# Reshaping an antibody interface with a thermonuclease

The target is a thermonuclease from Aliiroseovarius. Its site spans strands and loops that mix aromatic and charged side chains.

Target sequence: MDTNLVIYCGLTLLIFYTLAERIAPVPRVNEIDGCRLGYVYDGDTVELKCPDRKRTARLVGFDTPETKDPGCAAEKALGDRATARLRQIVDGASISFQHEGYDKFGRELVRMTADGRDVGDALISEGLAVRYDRGSRINWCKRLNG

Starting antibody Fv: VH: QVQLVQSGAEVKKPGSSVKVSCKASGYTSAVDFIHWVRQAPGQGLEWIGYIDVPPGDTEYNQKFKDKATITADESTNTAYMELSSLRSEDTAVYYCARYDEDGIYWGQGTLVTVSS VL: DIQMTQSPSTLSASVGDRVTITCSASSSVPLVHWYQQKPGKAPKLLIYTVSNLESGVPARFSGSGSGTEFTLTISSLQPDDFATYYCHQDYYTPQTFGQGTKVEVK

Modelled complex:
Amino acid sequence: MDTNLVIYCGLTLLIFYTLAERIAPVPRVNEIDGCRLGYVYDGDTVELKCPDRKRTARLVGFDTPETKDPGCAAEKALGDRATARLRQIVDGASISFQHEGYDKFGRELVRMTADGRDVGDALISEGLAVRYDRGSRINWCKRLNG
Amino acid sequence: QVQLVQSGAEVKKPGSSVKVSCKASGYTSAVDFIHWVRQAPGQGLEWIGYIDVPPGDTEYNQKFKDKATITADESTNTAYMELSSLRSEDTAVYYCARYDEDGIYWGQGTLVTVSS
Amino acid sequence: DIQMTQSPSTLSASVGDRVTITCSASSSVPLVHWYQQKPGKAPKLLIYTVSNLESGVPARFSGSGSGTEFTLTISSLQPDDFATYYCHQDYYTPQTFGQGTKVEVK
């Protein structure tokens, strides 16, 4: 019978638990599947940095205006704002990813949260994105120019 | 209509270096990965590495990490690959390739011949 | 590293033949691409992401597979199809190509 070993193991576990609570609440990099956020390319496209790969990821659940090949100046302007805002949202934030498959071009489809909030929800609430599930993208220029 | 235009063929002596350029034209996406691939005469394709522009990060196949240095000039939309300490077995066609949401695009290739 | 092994290395065929080329990965990959290459030319993308036909590629080309086994099929070989074919995985680093399959005139 080793009562001292049981007490020692219990105290050790308690120490780890309390340290984990103080450290874990806001991790800067998501390590769930070994991947972390890399570069933010635009409002719905980011880089995943993983131990075994670096991939472009499409953020699912929302659509942002185009910045590279916009249909109009208003679309580019809003797309640039969405990109800048996403960069702010993720700066210093606790990031997590949920993998949801691959698109036909082999990009990773992910849902991303920053400090526990879906970044798509944040961008939509600020008027920088629209909910998008599937089907045709909206015409941003028609929406923005009315 | 992405086009990748590479610099012309080079003939080099062993021990020297060469710098191959790859200029991208056409409308680029926000994601711009430039990869380098080689093909020795009569052989298959080997991936050398890539550069992500922006932000300028690189990654190399371990086989080539002491041979190749990949750089880019974002202002001219041009990637470069420098091969150092050339040896006869470095004779190959070197391709640049660009991966983006519109597809996978290859340069025309640059023949580097290393002979004494 | 993920080794991509093509079979066969060389294939003799006649116009009109059905041609099947296989690509085996040493461990599972989610996707592969297929290229055609003719002497003195850069590789040309045929099939991306297992089964998607690149724009301008004839419908006689198709791709299939998953996990560790992938195939490229030419349903009725045409004179323009005599070339070397490569499979490619670009999901894991380092990217790797199959050693190639030369399709030549019987």

Binder residues are marked HC (heavy chain) or LC (light chain) and numbered sequentially along each chain; unmarked residues are the target's. All structures and binding effects here are computed, not measured. Each mutant is built on the best design so far, called the template.

## 1. LC Leu31→Gln

LC Leu31, in CDR-L1, rests against the target's Gly106. Is glutamine here likely to make the binder stickier?

No, likely far less sticky. The mutant cannot be placed reliably, so its contacts are unknown. A polar amide may be a poor cover for the surface at Gly106.

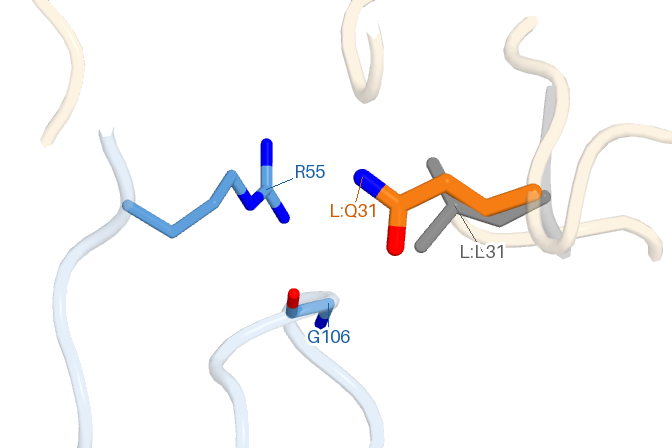
LC Leu31→Gln, overlaid on the template's pose near Arg55 and Gly106, with the old side chain gray, the new one orange and target residues blue. These views use one predicted model apiece and draw its polar contacts as dashes; only those that persist from model to model count as bonds in the text.

## 2. HC Asp32→Asn

HC Asp32, in CDR-H1, has no lasting target contact. How does the asparagine mutant bind compared with the template?

It is predicted to bind more tightly and becomes the template. The asparagine makes no steady contact either, but neighboring HC Phe33 now meets Thr56. Removing the charge may help indirectly, by letting the loop settle differently.

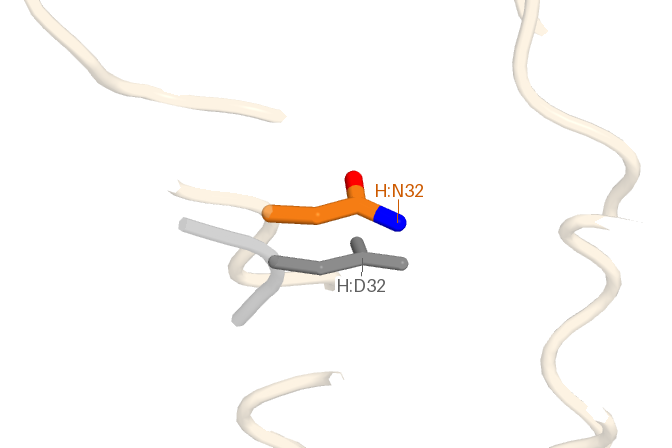
HC Asp32→Asn, with no target residue near enough to draw.

## 3. HC Glu101→Asp

In this template, HC Glu101 of CDR-H3 only grazes Phe105 and Arg107. Should we expect a shorter acid to leave binding intact, or change it?

We should expect it to stay intact, and the template stands. The aspartate packs against Arg107 and forms a salt bridge with it, while LC Asp90 gains one with Arg55. These added contacts bring no evident benefit.

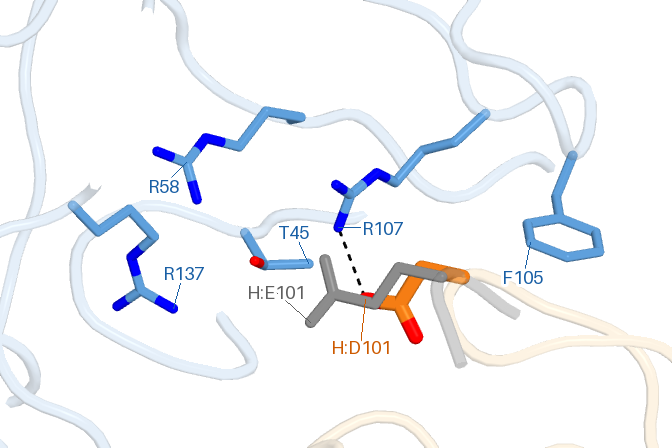
HC Glu101→Asp, with nearby target residues including Phe105 and Arg107.

## 4. HC Gly103→Ser

HC Gly103, in CDR-H3, brushes Phe105. Is serine likely to make the binder stickier?

No, likely less sticky. The serine finds no steady partner, and HC Ala30 loses Tyr41 and Asp42, although HC Tyr50 gains a hydrogen bond to Lys54. The loop may need glycine's small size or backbone freedom to seat the heavy chain.

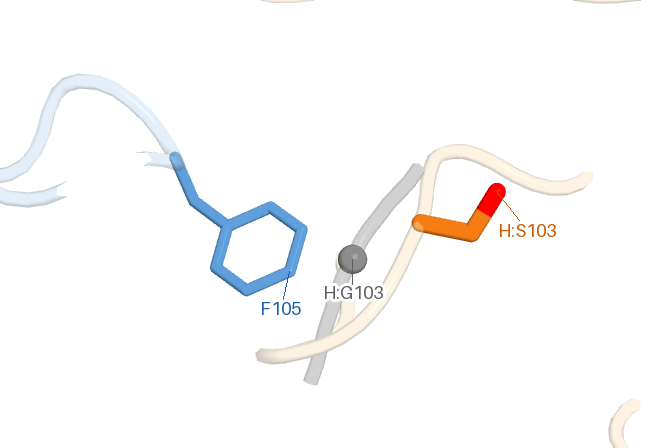
HC Gly103→Ser beside Phe105.

## 5. LC Leu31→Phe

LC Leu31 still lies against Gly106. How does a mutant with phenylalanine here compare with the template?

Its modelled binding is tighter, and the replacement is carried forward. The ring touches Tyr102 as well as Gly106, and LC Thr49 gains contact with Phe105. Together with the glutamine result, this suggests a patch that rewards broad, nonpolar cover.

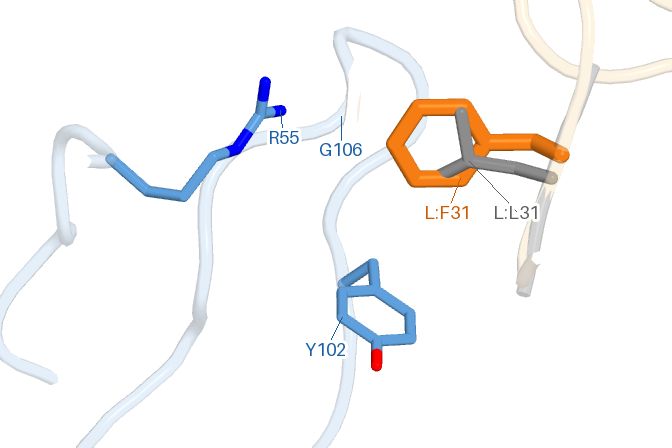
LC Leu31→Phe among Arg55, Tyr102 and Gly106.

## 6. HC Glu101→Asp

In the updated template, HC Glu101 lies against Arg107 and forms a salt bridge with it. Should we expect aspartate to change binding this time?

No, predicted binding is about the same, so glutamate stays. Aspartate keeps both the packing and the salt bridge, probably because the flexible arginine can meet either acid.

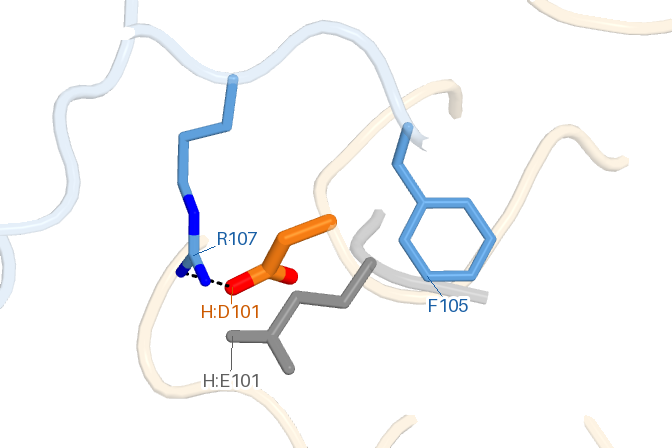
HC Glu101→Asp near Phe105 and Arg107.

## 7. HC Pro54→Ala

HC Pro54, in CDR-H2, sits against Tyr39. Is alanine likely to make the binder stickier?

No, binding is likely unchanged, and proline stays. Alanine touches Tyr39 and Tyr41, while the salt bridge to Lys54 passes from HC Glu59 to HC Asp57. A small nonpolar side chain seems sufficient, even without proline's rigidity.

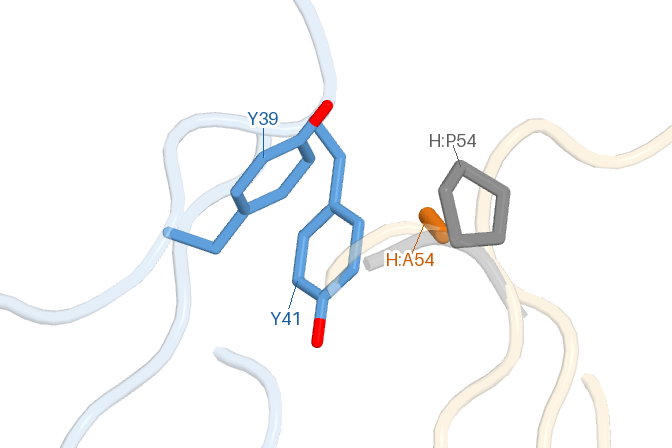
HC Pro54→Ala near Tyr39 and Tyr41, with the old binder overlaid on the new pose.

## 8. LC Asn52→Tyr

LC Asn52, in CDR-L2, just reaches Lys104. How does the tyrosine mutant bind relative to the template?

It is predicted to bind about as well and is not kept. The ring lies against Lys104, but LC Thr49 loses Phe105, so the gain and loss may cancel.

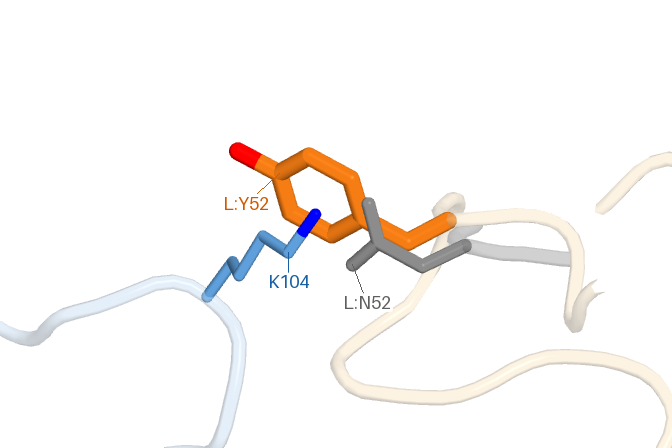
LC Asn52→Tyr beside Lys104.

## 9. HC Asp52→Arg

HC Asp52, in CDR-H2, packs against Tyr41 and hydrogen-bonds to it, close to the like-charged Glu47. Should we expect arginine to leave binding intact, or change it?

Expect a large change for the worse. Arginine keeps the Tyr41 contacts and forms a salt bridge with Glu47, but HC Asp57 loses its bridge to Lys49, and HC Phe33 leaves Thr56. Accommodating the long, positive side chain probably costs more than the new pairing returns.

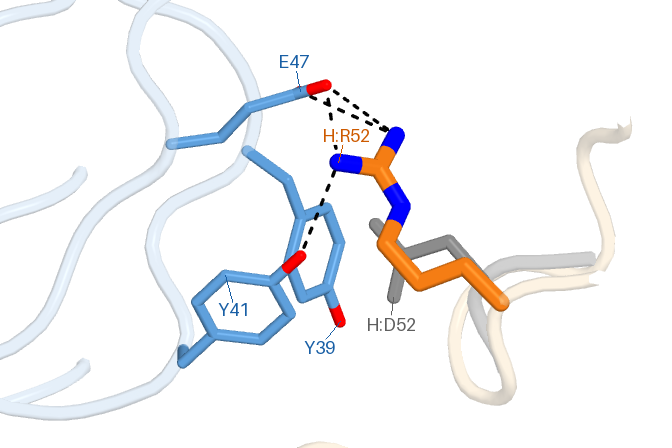
HC Asp52→Arg among Tyr39, Tyr41 and Glu47.

## 10. LC Asp90→Phe

LC Asp90, in CDR-L3, hydrogen-bonds through its backbone to Arg55. Is phenylalanine likely to make the binder stickier?

No, likely much less sticky. The bond disappears, and the ring merely skims Phe105. LC Tyr91 trades its hydrogen bond with Arg53 for one with Arg55, and LC Pro30 loses Tyr102. The bulk probably displaces the loop, while also removing an acid suited to this basic patch.

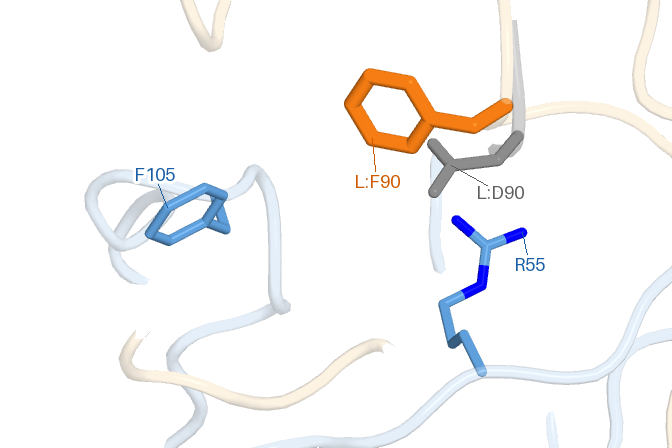
LC Asp90→Phe near Arg55 and Phe105.

## 11. HC Asp52→Asn

HC Asp52 still holds Tyr41, close to Glu47. How does a mutant with neutral asparagine compare with the template?

Its computed binding is about equal, so aspartate remains. Asparagine preserves the Tyr41 contacts and removes the like-charge pairing. Elsewhere, LC Asp90 gains a salt bridge with Arg55, and HC Phe33 loses Thr56. Set beside arginine, this suggests that compact size matters more here than relieving repulsion.

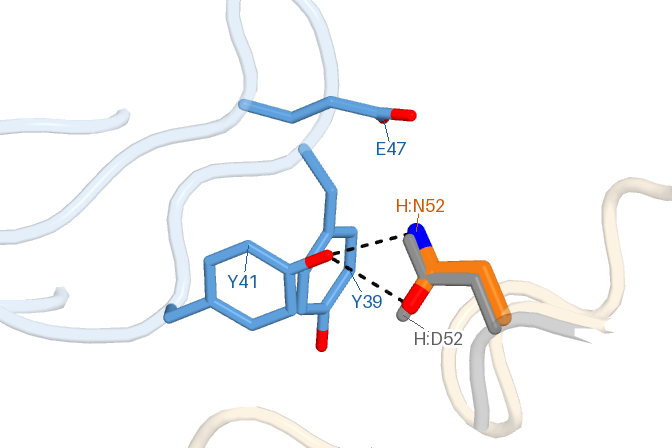
HC Asp52→Asn among Tyr39, Tyr41 and Glu47.

## 12. LC Tyr91→His

LC Tyr91, in CDR-L3, hydrogen-bonds to Arg53, Tyr102 and Glu108, and nestles against these and Arg55. Should we expect histidine to preserve binding, or change it?

Expect much weaker binding. Histidine still touches Arg53, Arg55 and Tyr102, but hydrogen-bonds only to Arg55 and loses Glu108 entirely. LC Tyr92 also leaves the target's Asp52. The smaller ring probably cannot span the network that tyrosine reaches.

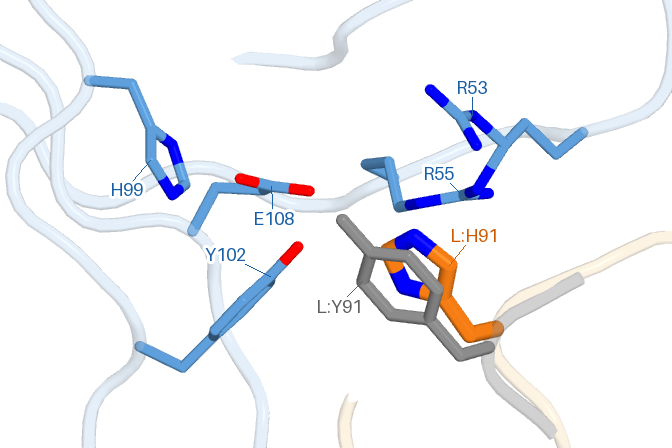
LC Tyr91→His, with target residues including Arg53, Arg55, Tyr102 and Glu108.

## 13. HC Glu101→Thr

HC Glu101 retains its packing and salt bridge with Arg107. Is uncharged threonine likely to make the binder stickier?

No, binding is likely unchanged, and the template stands. Threonine gives up the bridge but lies against Phe105 and Arg107. As with aspartate, the charge pairing seems to matter little, perhaps because water competes for it.

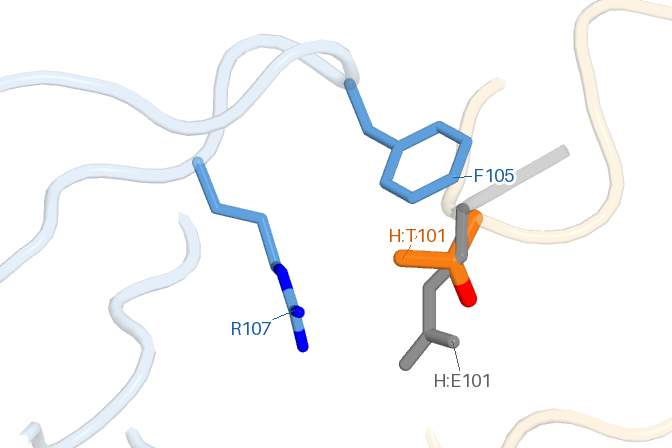
HC Glu101→Thr near Phe105 and Arg107.

## 14. HC Phe33→Ile

HC Phe33, in CDR-H1, contacts Tyr41 and Thr56. How does the isoleucine mutant bind compared with the template?

It is predicted to bind more tightly and becomes the template. Isoleucine packs against Lys54 instead, as do HC Tyr50 and HC Asp52, and the lysine's salt bridge moves from HC Glu59 to HC Asp52. The smaller side chain may make room for Lys54 among the heavy-chain loops.

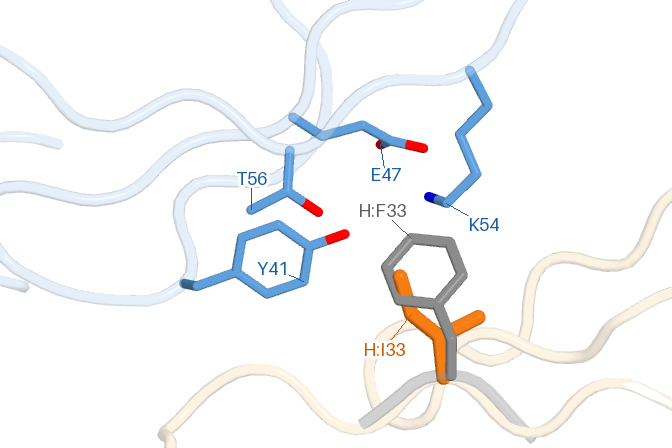
HC Phe33→Ile among Tyr41, Glu47, Lys54 and Thr56.

## 15. LC Tyr48→Ile

LC Tyr48, in the framework, leans on Lys104 and Phe105. Should we expect isoleucine to leave binding intact, or change it?

Expect it to stay intact, so the template keeps its tyrosine. Isoleucine retains only Phe105, suggesting that this position's contact with Lys104 is dispensable.

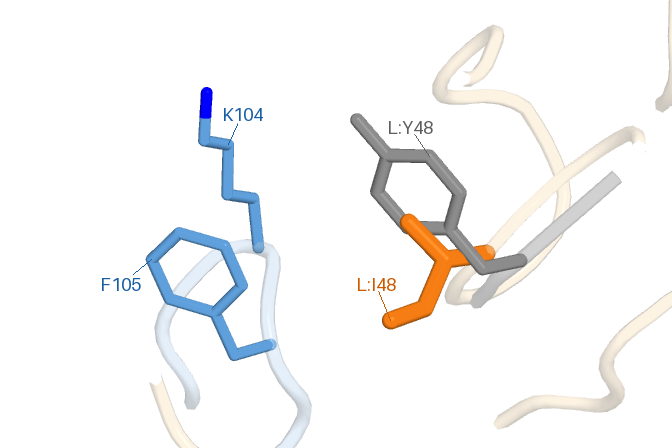
LC Tyr48→Ile near Lys104 and Phe105.

## What the target wants from a binder

The best design combines HC Asp32→Asn, LC Leu31→Phe and HC Phe33→Ile. Its interface is confidently modelled, and its predicted binding is far better than the starting design's.

Final sequence: VH: QVQLVQSGAEVKKPGSSVKVSCKASGYTSAVNIIHWVRQAPGQGLEWIGYIDVPPGDTEYNQKFKDKATITADESTNTAYMELSSLRSEDTAVYYCARYDEDGIYWGQGTLVTVSS VL: DIQMTQSPSTLSASVGDRVTITCSASSSVPFVHWYQQKPGKAPKLLIYTVSNLESGVPARFSGSGSGTEFTLTISSLQPDDFATYYCHQDYYTPQTFGQGTKVEVK

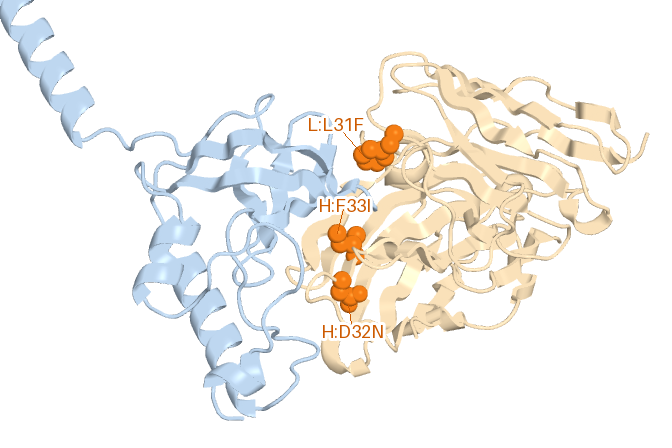
The final complex, with the target pale blue, the binder pale orange and the replaced side chains as orange spheres.

On the light chain, the predictions favor LC Tyr91 linking Arg53, Tyr102 and Glu108, a compact LC Asp90 with its backbone at Arg55, and a nonpolar ring at LC 31 over Tyr102 and Gly106. On the heavy chain, they favor neutral asparagine at HC 32, isoleucine at HC 33 against Lys54, a short hydrogen-bonding residue at HC 52 for Tyr41, and glycine at HC 103.

HC 54, HC 101, LC 48 and LC 52 tolerate the replacements tried, without predicted gain. The predictions disfavor glutamine at LC 31, histidine at LC 91, serine at HC 103, and the bulky replacements at HC 52 and LC 90. They also caution against judging a replacement by a new salt bridge alone, since the fit of the surrounding loops appears to matter more.